A surface that mixes acidic side chains with exposed hydrophobic ones poses an awkward problem: a binder has to cover the greasy parts without stranding charges away from water. This site, on a DUF3572 family protein from Rhodospirillales, presented that mixture across several helices and a loop at the end of the chain. A script made substitutions in a nanobody against it, each time starting from the best sequence so far, the working design. Every structure here, like every gain, loss or tie, was computed rather than measured.

The target sequence: MPPKIPKLGREGAETLALHAVSVIVADDELLTQFMSFTGSGADELRTRITDPDFLGAVLDFVLESDITVEKVAQAAGVALETILIARSQLPGMQVDWTP

The starting nanobody: AVQLQASGGGFVQPGGSLRLSCAASGFLLSLRVLGWFRQAPGKEREFVSAIRVLEGTTYYADSVKGRFTISRDNSKNTVYLQMNSLRAEDTATYYCARLYQRGLPPTLRPSDDNVWGQGTQVTVSS

A model of the two together, with the target as the first chain:
């Protein structure tokens, strides 16, 4: 039986993603990597932080690297797995397999 | 370094069983999607099975459903492929991979963006 993902709630997931934004904007190297990953400019981190689809993309970027996951989890005071759980509770996460 | 090591291949008669292992180093499996692919001589590498390691969600190619089971052991940072009721057409080199996913479902086609392990040979013959 697959394990159930604990519910963090939409608001809790958004709060965690905002911690991730704070970590990214404070680190010039991460910010550059984020803009390359998403195709977004730095202004979008300021103007789109209320957009749940954008916050999902922020967590997609974080999940690309265990090091980035560790930084965000430490800043937010949560377990590493909570980052993936939070991603699952924001829109835009795809659940079907692509041939 | 990020590495995957596939093992457990061998010779087996039709109807037999083998268990393949994919051990990961340099990253934690729990946040990732792992897949098994196989390549027979003269053919393209094809998808066999995948698992979302945290949730335990699995997917299988139609050709192996009911015969193959993917599983994990997080304490050993390892994913397994239990292959039962083996047939001659299962003969191939088997590869494990960490599937690429950037806000999209993992692709079931082989991709240069996957992290690939070395292959292990499975031969099913009388």
């Amino acid at each position: 039986m697959p394990p159930k993902i604990p519910k963090l709630g939409r608001e809790g997931a958004e709060t965690l993603a905002l911690h991730a934004v704070s970590v990214i904007v404070a680190d010039d190297e991460l910010l550059t990597q984020f803009m390359s990953f998403t195709g977004s400019g730095a202004d979008e981190l300021r103007t789109r932080i209320t957009d749940p689809d954008f916050l999902g993309a922020v967590l997609d970027f974080v999940l690309e690297s265990d090091i980035t996951v560790e930084k965000v989890a430490q800043a937010a005071g949560v377990a590493l797995e909570t980052i993936l759980i939070a991603r699952s509770q924001l829109p835009g996460m795809q659940v079907d397999w692509t041939p | 370094a990020v590495q995957l090591q596939a093992s457990g291949g061998g010779f087996v008669q039709p109807g037999g069983s083998l268990r393949l292992s994919c051990a990961a180093s340099g990253f934690l499996l729990s946040l990732r999607v792992l897949g098994w692919f196989r390549q027979a001589p003269g053919k393209e590498r094809e998808f066999v099975s995948a698992i979302r390691v945290l949730e335990g969600t699995t997917y299988y190619a139609d050709s192996v459903k009911g015969r193959f089971t993917i599983s994990r052991d997080n304490s050993k940072n390892t994913v397994y492929l239990q292959m039962n009721s083996l047939r001659a057409e299962d003969t191939a080199t088997y590869y494990c991979a960490r599937l690429y996913q950037r806000g999209l479902p993992p692709t079931l086609r082989p991709s240069d963006d996957n992290v690939w392990g070395q292959g292990t040979q499975v031969t099913v013959s009388s």

Numbering runs sequentially along each chain, not by an antibody scheme. At the start, the binder's first recognition loop, CDR1, lay against the target's helices, while CDR2 and CDR3 gathered mostly around target Trp97.

The first variant changed leucine 31 to phenylalanine, arginine 32 to phenylalanine and tyrosine 100 to arginine. Leu31 had rested against target Val69, Glu81 and Leu84, and Tyr100 had grazed target Glu64. Arg32 had formed a salt bridge with target Asp66 and a hydrogen bond to the backbone of target Leu63. For this binder, the combination was predicted to hinder binding. No reliable pose emerged, so the loss of arginine's polar bonds was only one possible cause.

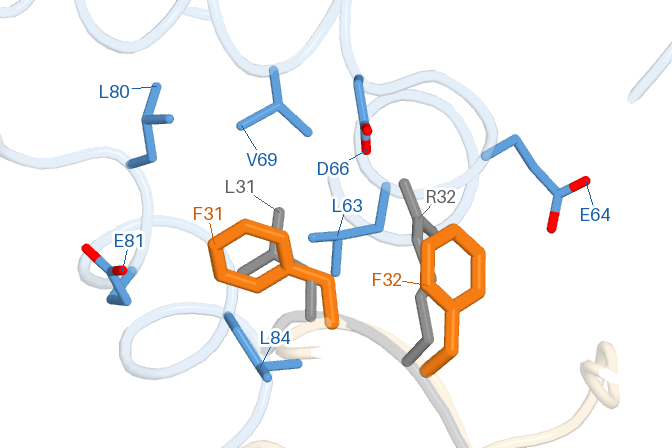
Leucine 31 and arginine 32 to phenylalanine, overlaid on the earlier pose near target Leu63, Asp66 and Val69, with old side chains gray, new ones orange and target residues blue. Each close-up shows one of several predicted models, with close polar atoms joined by dashes; some don't hold up in repeat predictions, and the text doesn't count them.

Next came arginine 52 to leucine, replacing a side chain that lay against target Trp97. When this was modeled, the complex was destabilized, and the binder could not be placed with confidence. Arginine's charge or reach may have mattered, since leucine offers neither.

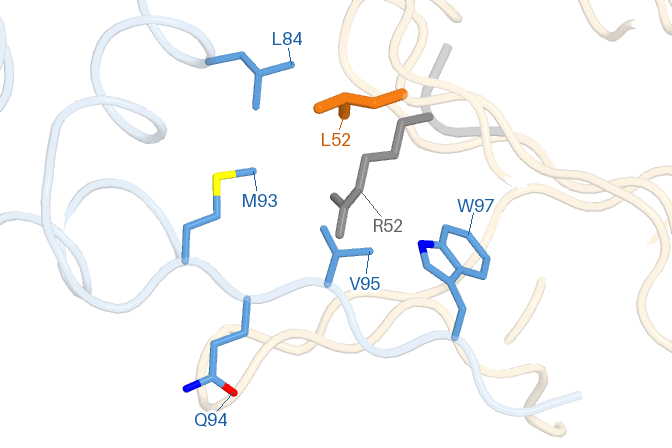
Arginine 52 to leucine, near target Val95 and Trp97.

Serine 30 to methionine, arginine 32 to glycine and proline 105 to phenylalanine followed. Ser30 had skimmed target Glu81 and Leu84, Arg32 had held target Leu63 and Asp66, and Pro105 had leaned on target Gln94, Asp96 and Trp97. Predicted binding went down against the working design. The geometry was uncertain, though glycine could not have supplied arginine's side-chain bonds.

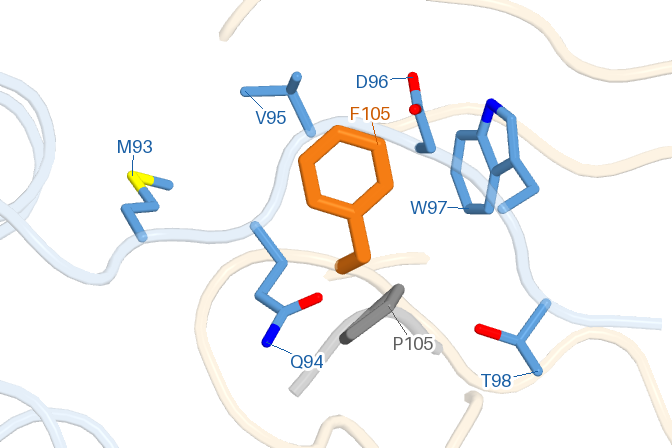
Proline 105 to phenylalanine, overlaid on the earlier pose beside target Gln94, Asp96 and Trp97.

Leucine 108 to methionine altered a residue that touched target Trp97, Thr98 and Pro99 and shared a backbone hydrogen bond with Thr98. The substitution spared predicted affinity, but was not kept. Methionine lost Thr98 while retaining Trp97 and Pro99, which apparently sufficed.

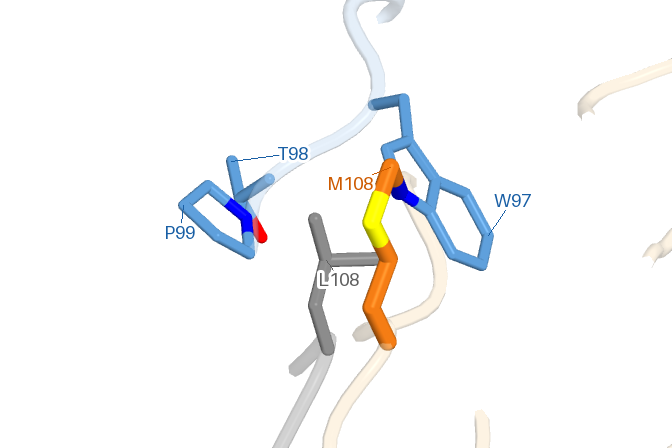
Leucine 108 to methionine, with target Trp97, Thr98 and Pro99.

Another variant combined arginine 52 to tyrosine, leucine 54 to valine and glycine 103 to arginine. Arg52 had met target Trp97, Leu54 had covered target Glu81 and Leu84, and Gly103 had brushed target Asp60, Gly92 and Gln94. In predicted binding, this made the binder inferior to the working design. No dependable pose showed why, although removing Arg52 had already proved costly alone.

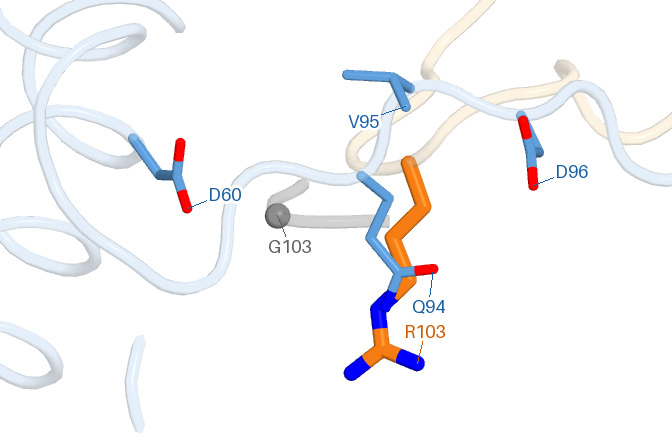
Glycine 103 to arginine, overlaid on the earlier pose near target Asp60 and Gln94.

Arginine 102 to histidine changed a residue resting on target Phe37. It was computed to be neutral for binding and was not adopted. Histidine still met Phe37, perhaps because its ring offers a flat face much as arginine's tip does. Elsewhere, binder Leu31 lost target Leu84, and binder Pro105 lost target Asp96.

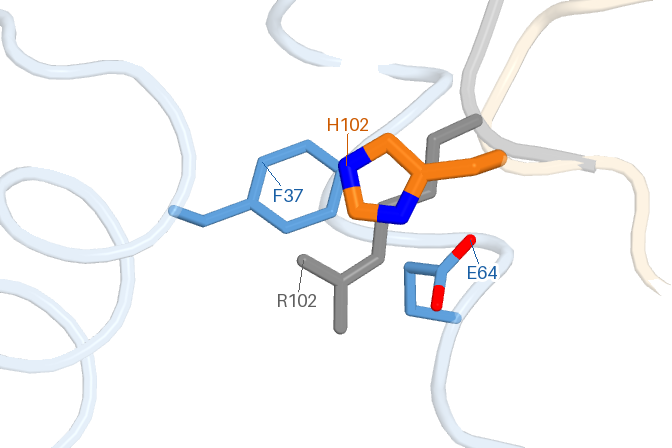
Arginine 102 to histidine, with target Phe37 and Glu64.

Proline 106 to valine replaced another neighbor of target Trp97. For this binder, valine was predicted to help binding, and it entered the working design. It kept the tryptophan contact and added a backbone hydrogen bond with target Thr98. Proline lacks an amide hydrogen and restricts the chain, so its removal plausibly let the two backbones pair.

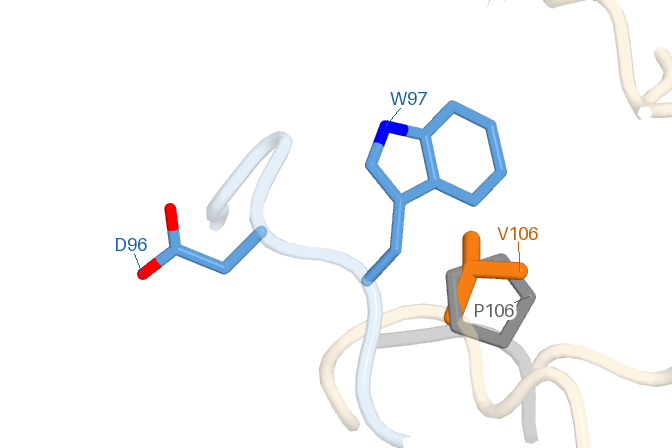
Proline 106 to valine, beside target Asp96 and Trp97.

Serine 30 to arginine, leucine 31 to isoleucine and arginine 109 to asparagine came together. Ser30 by then hydrogen-bonded to target Glu81, Leu31 sat against target Val69, Glu81 and Leu84, and Arg109 just reached target Thr98 and Pro99. When these were modeled, the complex was strongly destabilized and had no trustworthy pose. Extra bulk at 30 or altered branching at 31 may have spoiled the fit against the helices.

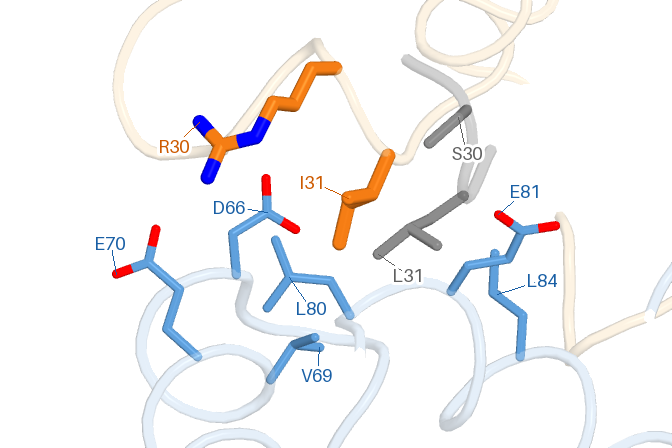
Leucine 31 to isoleucine and serine 30 to arginine, near target Val69, Glu81 and Leu84.

Within CDR3, leucine 104 to phenylalanine joined proline 105 to arginine and leucine 108 to aspartate. Leu104 had no lasting partner, Pro105 touched target Gln94, and Leu108 met target Trp97 and Thr98, bonding to the latter's backbone. The substitutions boosted predicted affinity, and all three were carried forward. Phe104 settled against target Leu84, Ser88, Met93 and Asp96, Arg105 hydrogen-bonded to the backbone of target Val95, and Asp108 touched target Trp97 and Pro99. Binder Leu99 and Thr107 also gained target Trp97 and Thr98, respectively. An aromatic ring spanning helix and loop could explain the gain, but its contribution was not isolated.

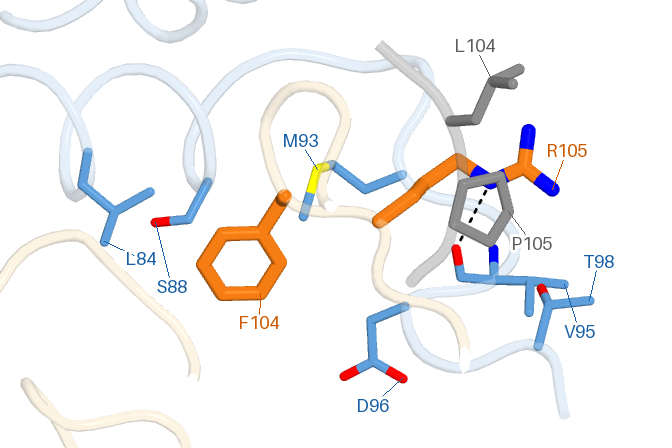
Leucine 104 to phenylalanine and proline 105 to arginine near target Leu84, Met93 and Val95, with the old binder overlaid on the new pose.

The next variant changed leucine 99 to aspartate, arginine 102 to serine and aspartate 108 to isoleucine. Leu99 had touched target Trp97, Arg102 target Phe37, and Asp108 target Trp97 and Pro99. Computed binding fell far below that of the working design. The arrangement was unresolved, but a new charge at 99 beside the tryptophan and a shortened side chain at 102 were both plausible liabilities.

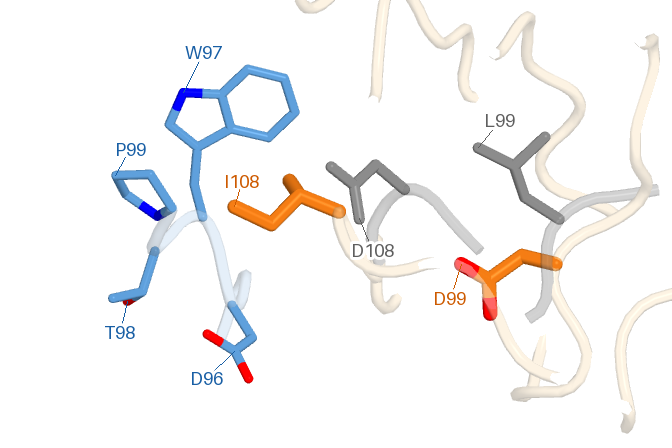
Aspartate 108 to isoleucine and leucine 99 to aspartate, around target Trp97 and Pro99.

Leucine 28 to proline replaced a residue that contacted target Asp66, Val69 and Leu80 and hydrogen-bonded to Asp66 through its backbone. In modeled binding, the variant was superior and became the working design. Proline touched only Asp66, but binder Arg98 gained a salt bridge to that aspartate, and binder Leu31 reached target Leu80. A stiffer CDR1 may have positioned these other residues better.

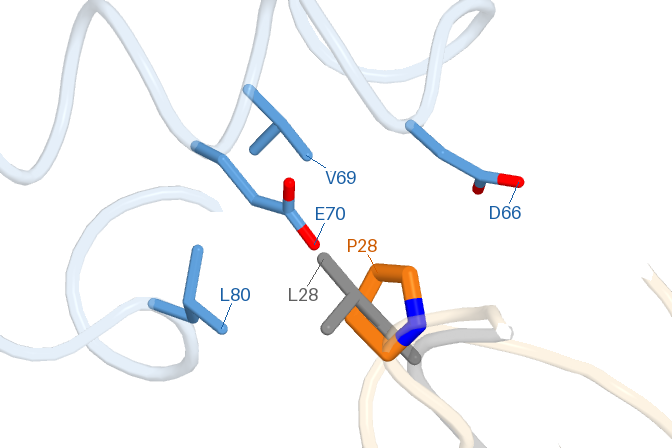
Leucine 28 to proline, with target Asp66, Val69 and Leu80.

Glutamine 101 to arginine altered a residue in glancing contact with target Glu64. It was predicted to be highly unfavorable for binding. Arg101 touched target Leu84 and bonded to Glu64 through its own backbone, but the binder shifted. Despite some new packing elsewhere, binder Arg52 and Val106 lost hydrogen bonds to target Asp96, and binder Phe104 left Leu84. Those losses presumably outweighed the gains.

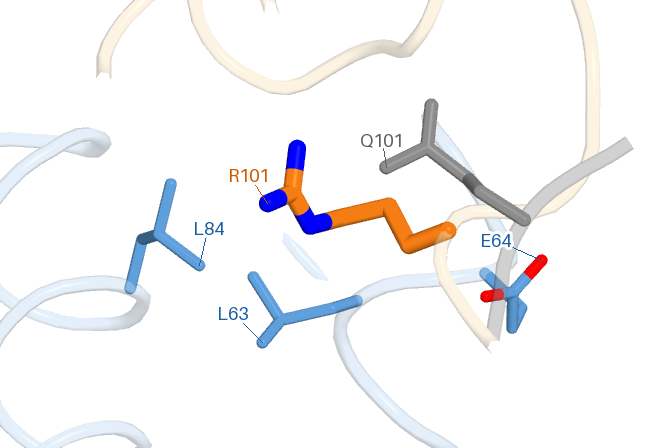
Glutamine 101 to arginine, near target Leu63, Glu64 and Leu84.

Leucine 31 to phenylalanine returned, with alanine 50 to tyrosine and phenylalanine 104 to valine. Leu31 had nestled among target Val69, Leu80, Glu81 and Leu84, Ala50 against target Trp97, and Phe104 against target Leu84 and Ser88. For this binder, the set was expected to hinder binding severely. Phe31 added target Leu63, Val104 traded Leu84 for target Arg87, and Tyr50 found no stable partner. Binder Phe47, Tyr59 and Leu99 all lost Trp97, suggesting that the bulky tyrosine disrupted the tryptophan's seat.

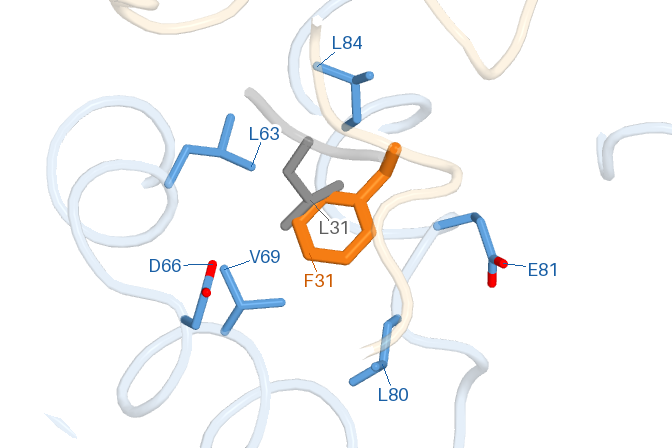
Leucine 31 to phenylalanine, among target Leu63, Val69, Leu80 and Leu84.

Arginine 32 to tyrosine changed just the residue bonded to target Leu63 and Asp66. When it was modeled, the complex was greatly destabilized, leaving no convincing pose. Tyrosine cannot form a salt bridge, so this single substitution supported a need for positive charge opposite Asp66.

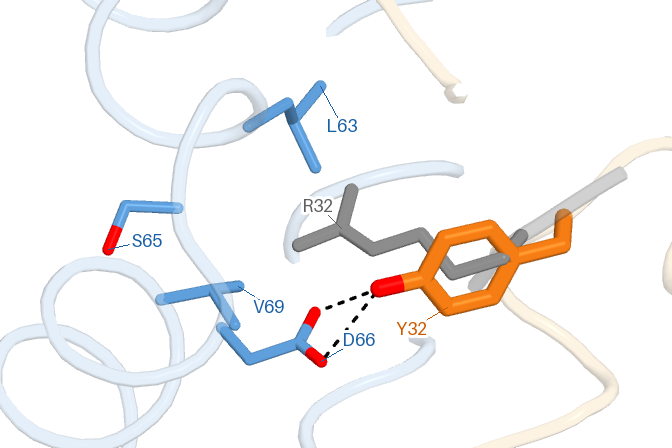
Arginine 32 to tyrosine, beside target Leu63 and Asp66.

Arginine 32 to tyrosine was then combined with serine 30 to threonine and arginine 102 to serine. Besides the Arg32 bonds, this involved the Ser30 hydrogen bond to target Glu81 and the Arg102 contacts with target Asp60 and Met93. Predicted binding was sharply down against the working design. No clear placement emerged, and losing Arg32 could have been enough to explain the drop.

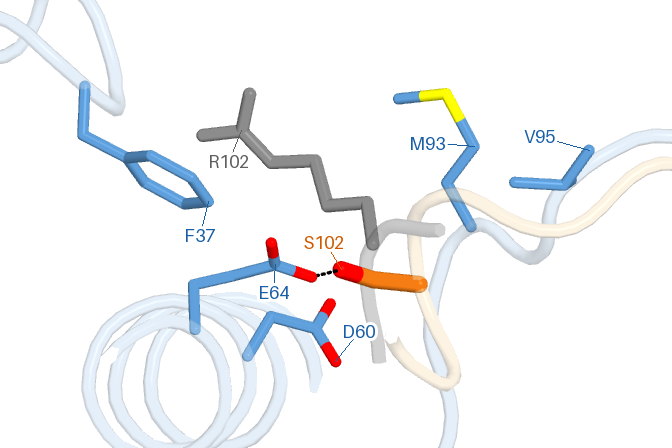
Arginine 102 to serine, near target Phe37, Asp60 and Met93.

Serine 30 to threonine next accompanied leucine 29 to phenylalanine and glutamate 55 to aspartate. Of the old residues, only Ser30 had a steady partner, target Glu81. The substitutions raised computed affinity and joined the working design. Thr30 kept the hydrogen bond and packing with Glu81, while Phe29 and Asp55 made no persistent contact. Binder Leu54 gained target Leu84, but binder Leu31 lost Glu81 and binder Ala50 lost target Trp97. These contacts did not readily explain the improvement.

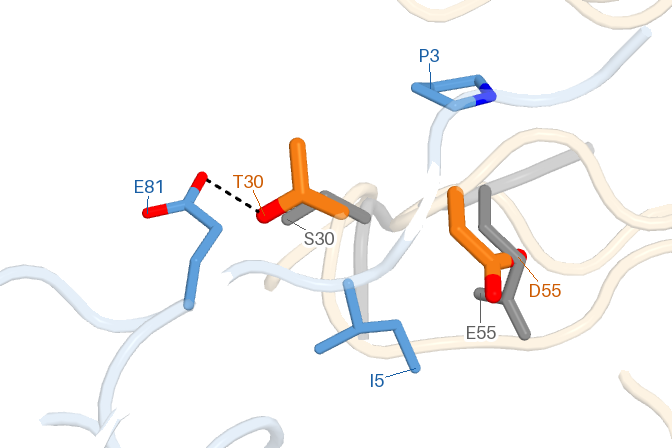
Serine 30 to threonine and glutamate 55 to aspartate, with target Pro3, Ile5 and Glu81.

Tyrosine 59 to phenylalanine came with glycine 103 to lysine and phenylalanine 104 to tyrosine. Tyr59 had flanked target Trp97, Gly103 had skirted target Asp60, Leu63, Leu84 and Arg87, and Phe104 had covered target Leu84, Ser88 and Met93. In predicted binding, the variant was far inferior to the working design. Phe59 kept Trp97, Lys103 only grazed target Asp60 and Gln94, and Tyr104 met Met93 and glycine's former neighbors. The binder moved, separating its Arg52 and Val106 from target Asp96 and its Arg102 from Asp60. Added bulk at 103 and 104 may have forced the move.

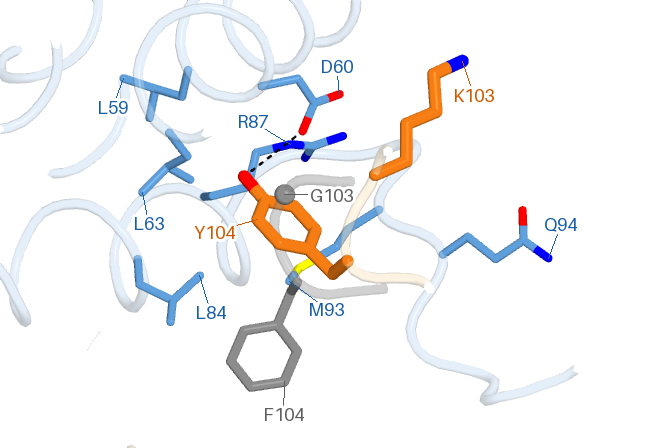
Phenylalanine 104 to tyrosine and glycine 103 to lysine, near target Asp60, Leu63, Arg87 and Met93.

Tyrosine 59 to valine, glycine 103 to glutamate and threonine 107 to glutamate revisited two of those positions and added one that touched target Thr98. Together they were computed to be very unfavorable for binding. Val59 still met target Trp97, Glu103 scarcely reached target Gln94, and Glu107 had no regular contact. In the shifted pose, binder Arg52 exchanged its salt bridge with target Asp96 for contact with Trp97, which binder Phe47 and Leu99 lost. Crowding at 103 or repulsion from the acidic surface could have contributed.

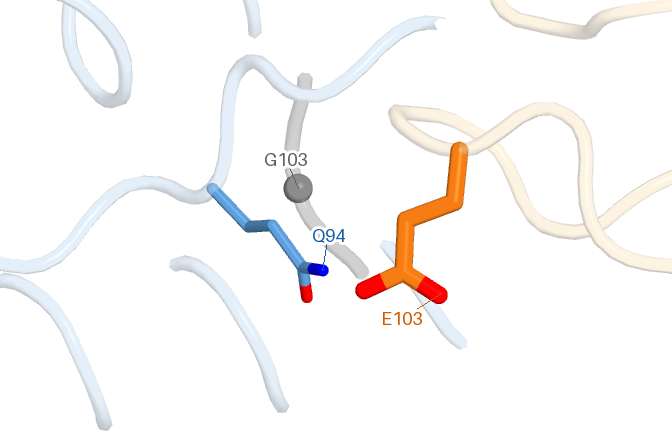
Glycine 103 to glutamate near target Gln94, with the old binder overlaid on the new pose.

The best design overall carried Pro28, Phe29, Thr30, Asp55, Phe104, Arg105, Val106 and Asp108. It was predicted to bind far better than the starting nanobody, with a confidently modeled interface.

Its sequence: AVQLQASGGGFVQPGGSLRLSCAASGFPFTLRVLGWFRQAPGKEREFVSAIRVLDGTTYYADSVKGRFTISRDNSKNTVYLQMNSLRAEDTATYYCARLYQRGFRVTDRPSDDNVWGQGTQVTVSS

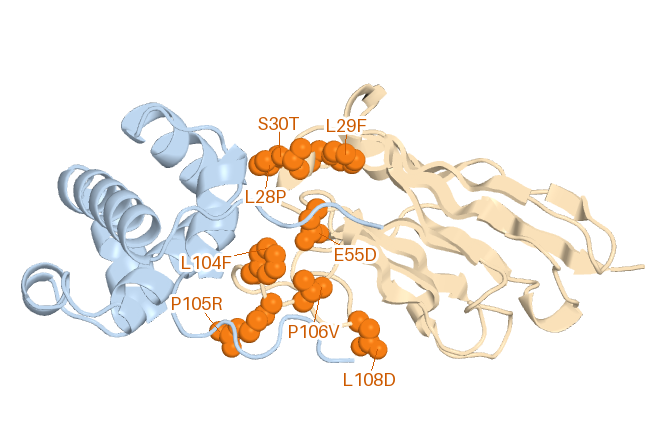
The final complex, with the target pale blue, the binder pale orange and side chains that differ from the start as orange spheres.

Against the target's helices, the predictions favored pairing acids and covering hydrophobic side chains. Binder Arg32 and Arg98 paired with target Asp66, and binder Arg102 with target Glu64, although histidine had been tolerated at 102 earlier. Proline suited binder position 28, a small hydroxyl side chain at 30 served target Glu81, and leucines at 31 and 54 covered the patch around target Leu84, joined by binder Phe104.

Along the target's loop, they favored surrounding Trp97 with binder Phe47, Tyr59, Leu99 and Val106, while Val106 paired its backbone with target Asp96 and Thr98 and binder Arg52 met the charge of Asp96. Binder position 108 was more permissive. The clearest things to avoid were uncharged replacements for binder Arg32 or Arg52, proline at 106 and arginine at 101. On the weaker evidence of combined substitutions, the predictions also favored keeping binder positions 50 and 103 small and position 99 hydrophobic.